The target is a KOW domain-containing protein from a marine sediment metagenome. Its binding site lies mostly on beta strands, with a little help from loops, and the binder is an antibody Fv made of a heavy chain (HC) and a light chain (LC) variable domain.

Target sequence: MAARGVEVGEKVRIRHGDRKGKLGVVIAHERRKTQSRLWNGRIEIKQHLTYVVEFDEDISQRRVPGSYLDLV

Starting design: VH: EVQLVQSGAEVKKPGESLKISCQAFGYNFTTYTVEWIRQMPGQGLEWIGLIVPQFGVANYNENFKGQATLSADKSSSTAYLQWSSLKASDTAMYFCARGRFALLSGGRFDYWGQGTMVTVSS VL: DVVMTQTPLSLPVTPGEPASISCTSGQSLLDSNGNSSLHWYLQKPGQSPKLLIYKASERASGVPDRFSGSGSGTDFTLKISRVEAEDVGVYFCSQSFRNPITFGQGTKLEIK

This is the structural model for those sequences.
């Protein structure tokens, strides 16, 4: 994929955070909405794609932002 | 010890909805997926999709998007398959199975429920 | 979708003789760890499927050693060294390499 289109079943390595460097597989993804208050007081609603990763080391599952994933 | 127990057989009319359950026993419900597979009479197996109970996140076979809805209730260790607007061609045995992508100690579907027969006829 | 093709679709066997079932996939099932994401299930009459072989060649717990799996990548074989009456049923291969999970058409093994 030309952008951050990680498919379910693909192997990934975590780029950031407490699991940096760990290997896993994407088992699901979802679109999530977030709200934030901007400096001018307005509410911004954003949609972004998050992934559920099943980690090789302990089979634990975590939600991970797409920006944290490197394809292996 | 590991067991998946499904709700009983159902007879439906075209246009009705379906909700069947799959209750898990003998393992930590939130560490595996629950996946749904159907078998039309005299035919092979079709994967419908999966639910990740820990997060309530589902993925679907594209053929069943808009028809199937998967959910899970962590407090009762139960997964659900809902099917909107049934057709006669949806007559099938519906199975749940537990899954995970890591294959270190077993296959994707190492335990299956007993199946729920759904008959759709007028 | 990954197409899974089984042969034969019908397999009549004399008790005590060997049986062999072929499964081919439309694309390689080999993962980055060198394992093939190919599994075999047996559905005995009136029952749900049960896992028989995983990762092409690993027997599931409680599966007799007369069952063996082999192959890698795209071509896989399930063998039964000596068929017994309890082996009657439909055998399915399945790939778990890519969603949607797909199955072969099934091979009906029966005693002749």
């Amino acid at each position: 994929m030309a952008a951050r289109g990680v498919e379910v079943g693909e192997k990934v390595r975590i780029r950031h955070g407490d699991r940096k460097g760990k290997l896993g597989v994407v088992i699901a993804h979802e679109r999530r909405k977030t709200q934030s208050r901007l400096w001018n007081g307005r509410i911004e609603i954003k949609q972004h794609l998050t992934y559920v990763v099943e980690f090789d080391e302990d089979i634990s599952q975590r939600r991970v932002p797409g920006s944290y994933l490197d394809l292996v | 010890e590991v067991q998946l127990v499904q709700s009983g057989a159902e007879v439906k009319k075209p246009g009705e909805s379906l909700k069947i359950s799959c209750q898990a026993f003998g393992y930590n419900f939130t560490t595996y997926t629950v996946e749904w597979i159907r078998q039309m009479p005299g035919q092979g197996l079709e994967w419908i999709g999966l639910i990740v109970p820990q997060f309530g996140v589902a993925n679907y076979n594209e053929n069943f998007k808009g028809q199937a809805t998967l959910s899970a209730d962590k407090s009762s260790s139960t997964a659900y398959l809902q099917w909107s607007s049934l057709k006669a061609s949806d007559t099938a045995m519906y199975f749940c199975a537990r899954g995970r992508f890591a294959l270190l100690s077993g296959g994707r579907f190492d335990y299956w429920g007993q199946g729920t027969m759904v008959t759709v006829s007028s | 979708d990954v197409v899974m093709t089984q042969t034969p679709l019908s397999l009549p066997v004399t008790p005590g003789e060997p049986a062999s079932i072929s499964c081919t996939s439309g694309q390689s099932l080999l993962d980055s760890n060198g394992n093939s994401s190919l599994h075999w299930y047996l559905q005995k009459p009136g029952q749900s499927p049960k896992l028989l072989i995983y990762k092409a060649s690993e027997r599931a717990s409680g599966v007799p050693d007369r069952f063996s799996g082999s192959g890698s990548g795209t071509d896989f074989t399930l063998k039964i060294s000596r068929v017994e009456a309890e082996d009657v049923g439909v055998y399915f291969c399945s790939q778990s390499f890519r969603n949607p999970i797909t199955f072969g058409q099934g091979t009906k093994l029966e005693i002749k």

Residues are numbered sequentially along each chain, not by an antibody scheme. All structures and changes in binding here are computed, and none is measured in the lab.

At the start, CDR-H2 supplies much of the interface. HC Phe55 lies against target Val52, Gln61, Arg62 and Arg63, HC Val52 against target Ile27, HC Val57 against target Glu30 and Val52, and HC Asn59 against target Ala28. In CDR-H3, HC Arg100 meets target Ile59, HC Phe101 covers target Val8, Gly9, Val25 and Ile27, and both HC Phe101 and Ala102 make backbone hydrogen bonds to target Glu54. LC Asn99 rests on target Val8.

The first candidate is HC N59F. Should this mutation be made, recognition of the target is predicted to deteriorate sharply. The asparagine sits against target Ala28, whereas with phenylalanine the antibody cannot be placed reliably on the target. A likely reading is that this spot beside the strand suits a compact polar side chain and lacks room for a ring.

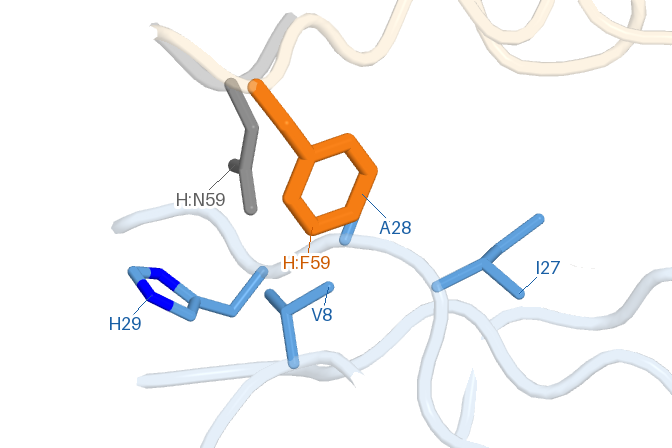
HC N59F is overlaid on the earlier pose near target Val8, Ile27, Ala28 and His29, with the old side chain gray, the new one orange and target residues blue. Throughout, dashed lines are the polar contacts of just the one model drawn; the description keeps to bonds found in a majority of the models.

It seems from the prediction that the HC T31S variant binds about as strongly as the working design. Threonine and serine both just graze target Gln61, so the methyl group that distinguishes them appears to matter little. The mutation is not kept.

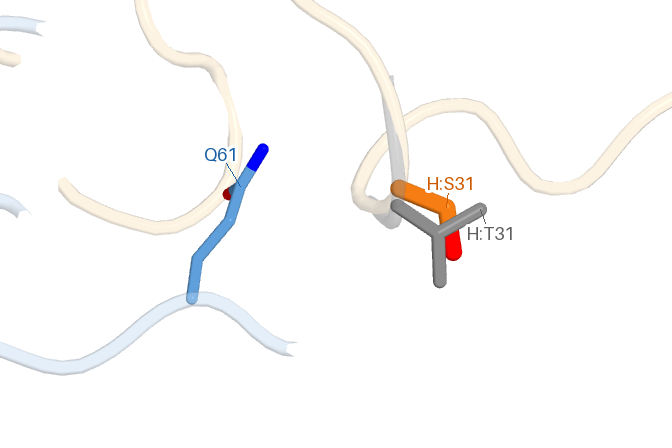
HC T31S is shown beside target Gln61.

In our computational screen, HC L104I is predicted to leave binding essentially unchanged. The leucine in CDR-H3 brushes target Asp56, while isoleucine settles against target Ile59. Pairing two aliphatic side chains is chemically reasonable, but a new contact need not bring a net gain, and leucine stays.

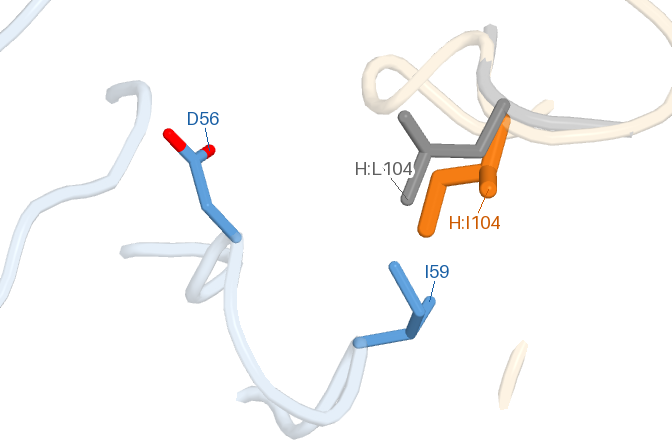
HC L104I is shown with target Asp56 and Ile59.

Variant HC V52Y, modelled against the target, shows a large loss in predicted affinity. Valine makes a hydrophobic contact with target Ile27, and the tyrosine variant has no dependable binding geometry. The much longer side chain probably cannot fit between CDR-H2 and the target's strands.

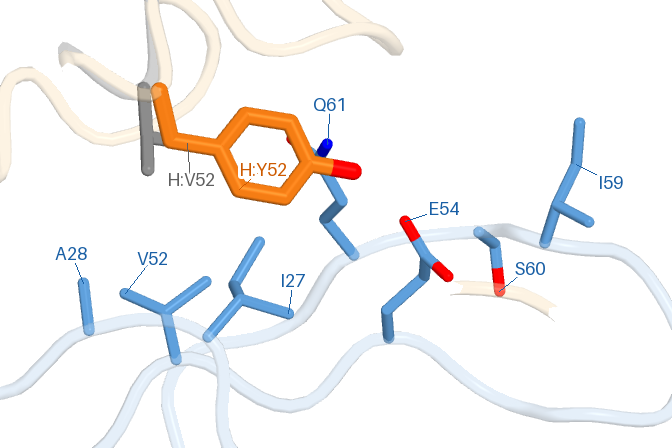
HC V52Y is overlaid on the earlier pose among target residues including Ile27, Val52, Glu54 and Gln61.

Should HC T33V be made, recognition of the target is expected to continue much as before. The mutation replaces a hydroxyl with a methyl while preserving shape, and either residue only skims target Ile27. The contact is presumably too slight to reward extra hydrophobicity, and threonine remains.

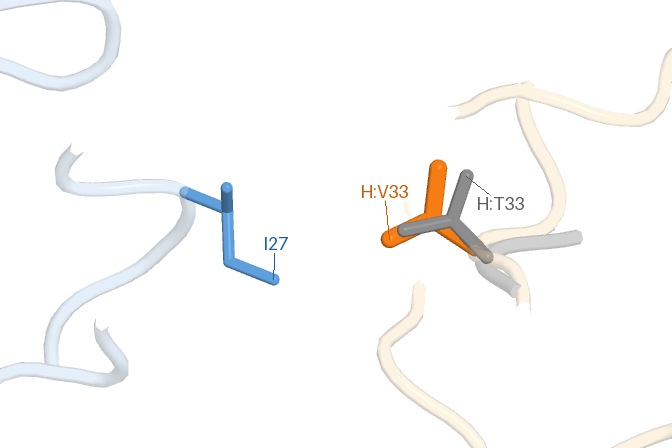
HC T33V is shown next to target Ile27.

The next candidate combines HC L50F, HC F55M and LC S32D, and it seems in the model to bind far less strongly than the working design. Beforehand, HC Leu50 lightly touches target Ile27, LC Ser32 lightly touches target Lys11, and HC Phe55 spreads across target Val52 and the Gln61 to Arg63 stretch. Afterwards, the complex is too uncertain to read. Losing the flat ring at HC position 55 is a plausible cause, but the three effects cannot be separated.

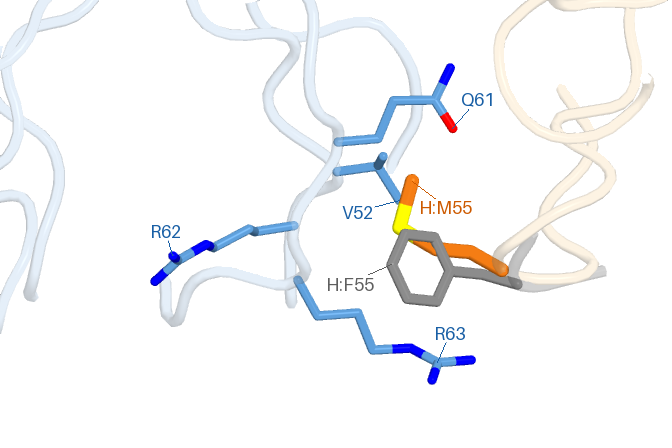
HC F55M is overlaid on the earlier pose with target Val52, Gln61, Arg62 and Arg63.

Screened on its own, HC F55I is predicted to weaken binding greatly. Phenylalanine contacts target Val52, Gln61, Arg62 and Arg63 and makes a backbone hydrogen bond to the last of these, while isoleucine yields no trustworthy arrangement. Hydrophobicity alone is apparently insufficient. A broad ring can lie along glutamine and arginine side chains in a way that a short, branched residue may be unable to copy.

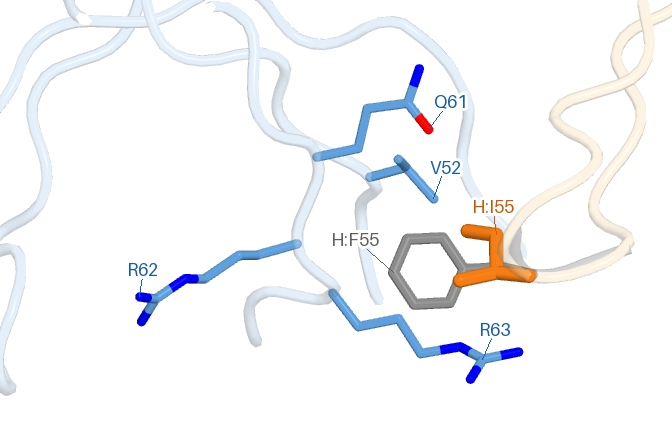
HC F55I is set on the earlier pose against target Val52, Gln61, Arg62 and Arg63.

Variant LC R98T, assessed against the target, gives a loss in computed affinity. The arginine in CDR-L3 skirts target Glu7, Val8, Gly9 and Glu10, and with threonine the docking becomes uncertain. These faint contacts explain little by themselves, although a positive charge near two glutamates may provide attraction without close packing.

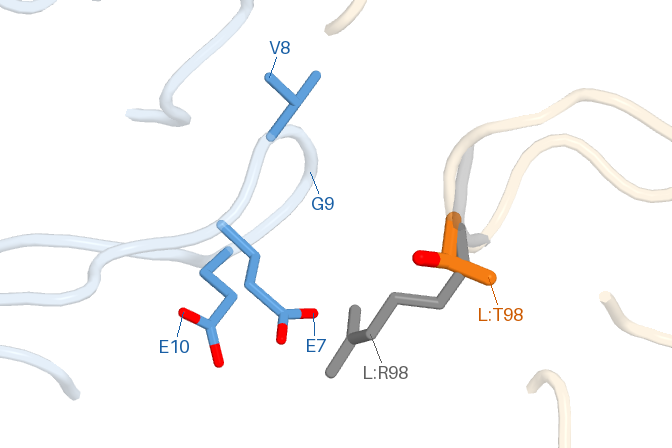
LC R98T is overlaid on the earlier pose beside target Glu7, Val8, Gly9 and Glu10.

Should HC F55Y, HC G99R and LC F97Y be made together, predicted recognition deteriorates severely. In the working design, HC Phe55 occupies its patch around target Arg62, HC Gly99 has no consistent target contact, and LC Phe97 just reaches target Gly9. The variant has no credible placement. Every mutation adds bulk and polarity, so crowding is possible, but this candidate cannot tell us which is responsible.

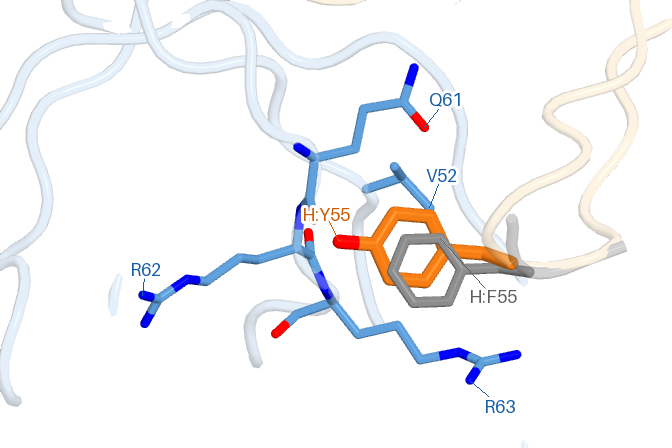
HC F55Y is overlaid on the earlier pose near target Val52, Gln61, Arg62 and Arg63.

By the computation, the HC L50V variant seems to bind less strongly than the working design. Both residues make only glancing contact with target Ile27, and HC Ala102 even gains packing against target Glu54. The contacts do not explain the loss; perhaps leucine helps support the neighbouring loops. The working design is still the starting sequence.

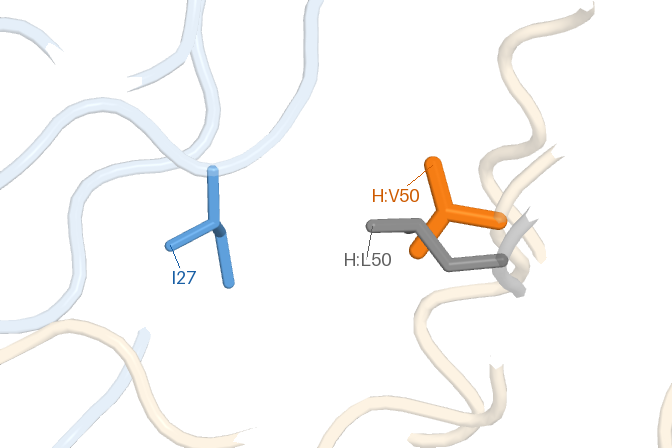
HC L50V is shown with target Ile27.

In our screen, the combination of HC Y32E, F101Y and L104V is predicted to weaken binding markedly. HC Tyr32 and Leu104 start out at the fringe, near target Gln61 and Asp56 respectively, while HC Phe101 covers the hydrophobic patch around target Val25 and Ile27. No reliable complex emerges for the variant. Burying a tyrosine hydroxyl there could be costly, but the new charge or the shortened leucine could also contribute.

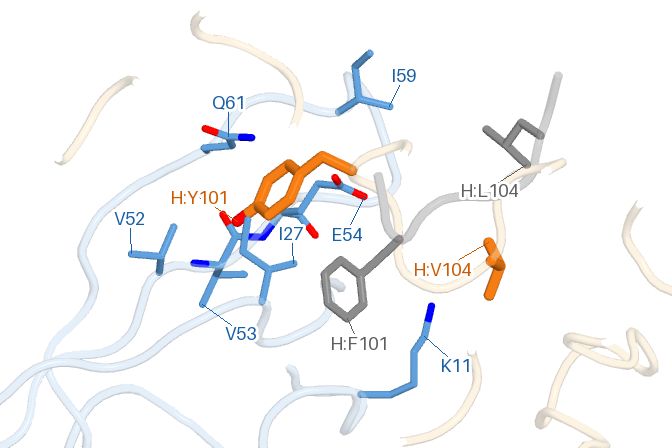
HC F101Y and L104V are overlaid on the earlier pose among target residues including Lys11, Ile27, Glu54 and Ile59.

Variant HC A102I, evaluated against the target, brings a gain in predicted affinity. Alanine offers only a backbone hydrogen bond to target Glu54. Isoleucine preserves that bond and adds packing against target Val25, Glu54, Phe55, Asp56 and Ile59. The inference is that an already anchored backbone lets a larger hydrophobic side chain fill unused space. This mutation enters the working design.

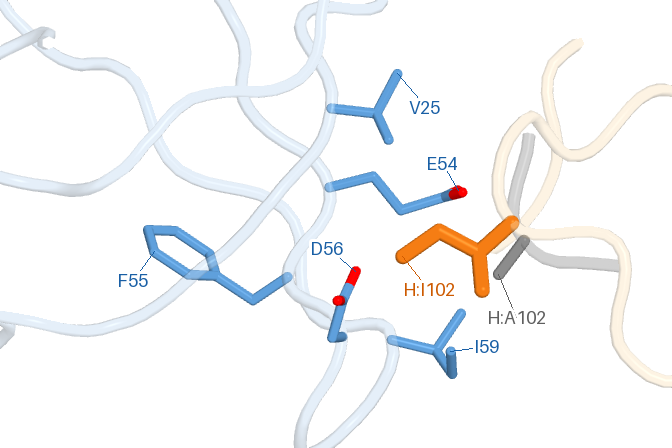
HC A102I is shown with target Val25, Glu54, Phe55, Asp56 and Ile59.

Should HC G99R, HC F101P and LC N99F now be added, recognition is predicted to improve. Where glycine had no lasting contact, HC Arg99 forms a salt bridge with target Glu54. HC Pro101 lies against target Glu54, Asp56 and Ile59, giving up the phenylalanine's hydrophobic patch and its backbone hydrogen bond, which proline has no amide hydrogen to donate. LC Phe99 takes over much of that patch, covering target Val8, Gly9 and Ile27 where asparagine reached only Val8.

The surroundings adjust too. HC Thr31 gains a backbone hydrogen bond to target Gln61, HC Tyr32 meets target Ile59, and HC Val52 meets target Val52. Meanwhile, HC Asn59 loses a hydrogen bond to the backbone of target His29, and HC Arg100 and Ile102 stop packing against target Ile59 and Glu54 respectively. All three mutations are carried forward, and none can take sole credit. HC G99R also belonged to an earlier combination that fared badly, which shows why a group's result is no verdict on each member.

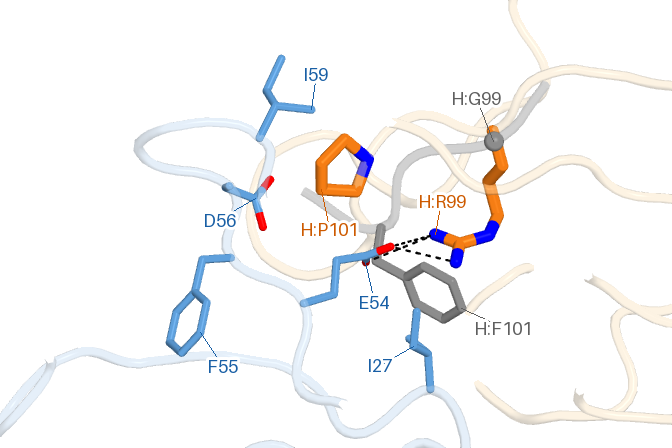
HC F101P and G99R are shown with target Ile27, Glu54, Phe55, Asp56 and Ile59, with the old binder overlaid on the new pose.

It seems that the LC N33K variant, as modelled, binds about as strongly as the updated working design. Neither residue holds a steady contact with the target, so the added charge in CDR-L1 probably finds no partner. Asparagine is retained.

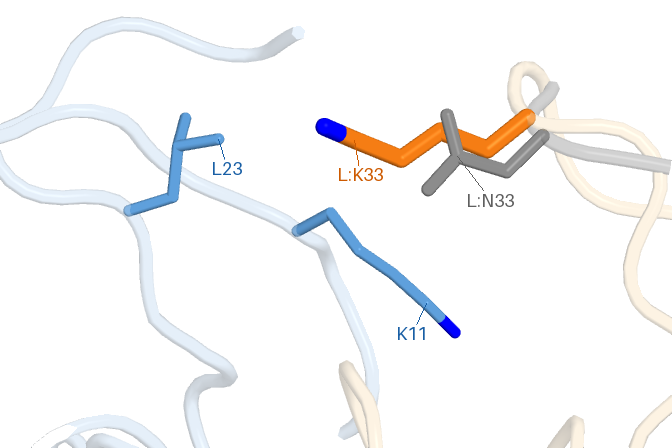
LC N33K is shown with target Lys11 and Leu23.

Screened alone, LC F97Y is predicted to leave binding about the same. Phenylalanine grazes target Gly9, and tyrosine grazes both target Gly9 and Lys11. The hydroxyl appears tolerated at this edge, though it is not adopted. This hints that it was not the main problem in its earlier combination, with the caution that the background has since changed.

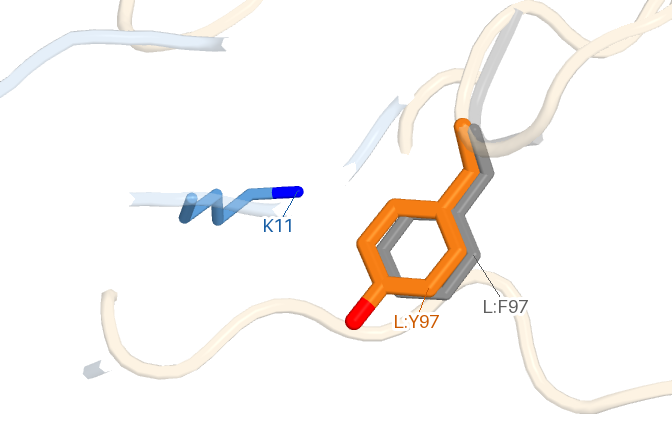
LC F97Y is shown beside target Lys11.

Variant HC V52E, modelled against the target, shows a large loss in expected affinity. Valine now nestles among target Ile27, Val52 and Gln61, and glutamate leaves no convincing bound arrangement. Burying a carboxylate in these largely nonpolar surroundings is probably expensive. Together with the tyrosine result, this suggests that the position needs a side chain both small and hydrophobic.

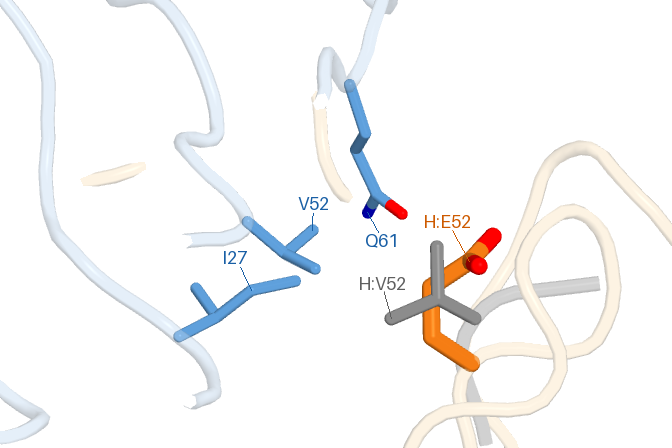
HC V52E is overlaid on the earlier pose with target Ile27, Val52 and Gln61.

The best design overall carries HC G99R, F101P and A102I together with LC N99F. It is predicted to bind far better than the start, and its interface is modelled with confidence.

Final design: VH: EVQLVQSGAEVKKPGESLKISCQAFGYNFTTYTVEWIRQMPGQGLEWIGLIVPQFGVANYNENFKGQATLSADKSSSTAYLQWSSLKASDTAMYFCARRRPILLSGGRFDYWGQGTMVTVSS VL: DVVMTQTPLSLPVTPGEPASISCTSGQSLLDSNGNSSLHWYLQKPGQSPKLLIYKASERASGVPDRFSGSGSGTDFTLKISRVEAEDVGVYFCSQSFRFPITFGQGTKLEIK

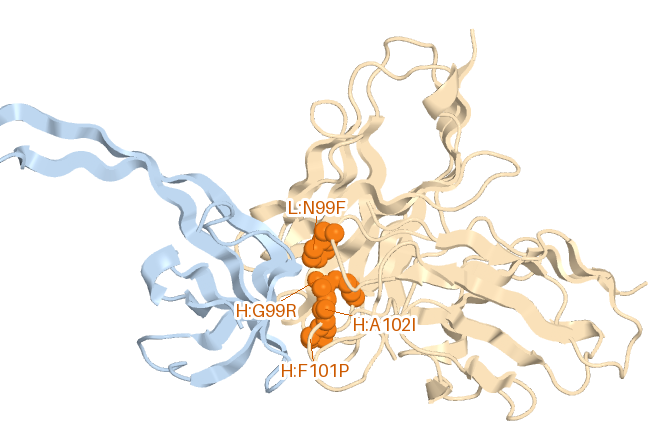
The whole final complex is shown with the target pale blue, the binder pale orange and the side chains that differ from the start as orange spheres.

What does this target want from a binder? In CDR-H2, the predictions favor a small hydrophobic residue at HC 52, phenylalanine at HC 55 against target Gln61 to Arg63, and a compact polar residue at HC 59, where asparagine ends up hydrogen bonded to the backbone of target Ile27. HC Val57 adds packing against target Glu30 and Val52.

In CDR-H3, they favor isoleucine over alanine at HC 102, beside target Val25. They also favor, as a set, arginine at HC 99 to pair with target Glu54, proline at HC 101, and phenylalanine at LC 99 to cover target Val8, Gly9 and Ile27. Backbone hydrogen bonds tie HC Ile102 to target Glu54 and HC Leu103, Leu104 and Ser105 to target Asp56, so the loop's shape probably matters as well. HC Leu103 also lies against target Lys11, Leu23 and Val25, and LC Ser32 hydrogen bonds to that lysine.

The predictions argue against bulk or negative charge at HC 52, a large ring at HC 59, replacing HC Phe55, shortening HC Leu50, and trading LC Arg98 for threonine. Conservative mutations at HC 31, 33 and 104 or LC 97 appear tolerated, but offer no predicted gain.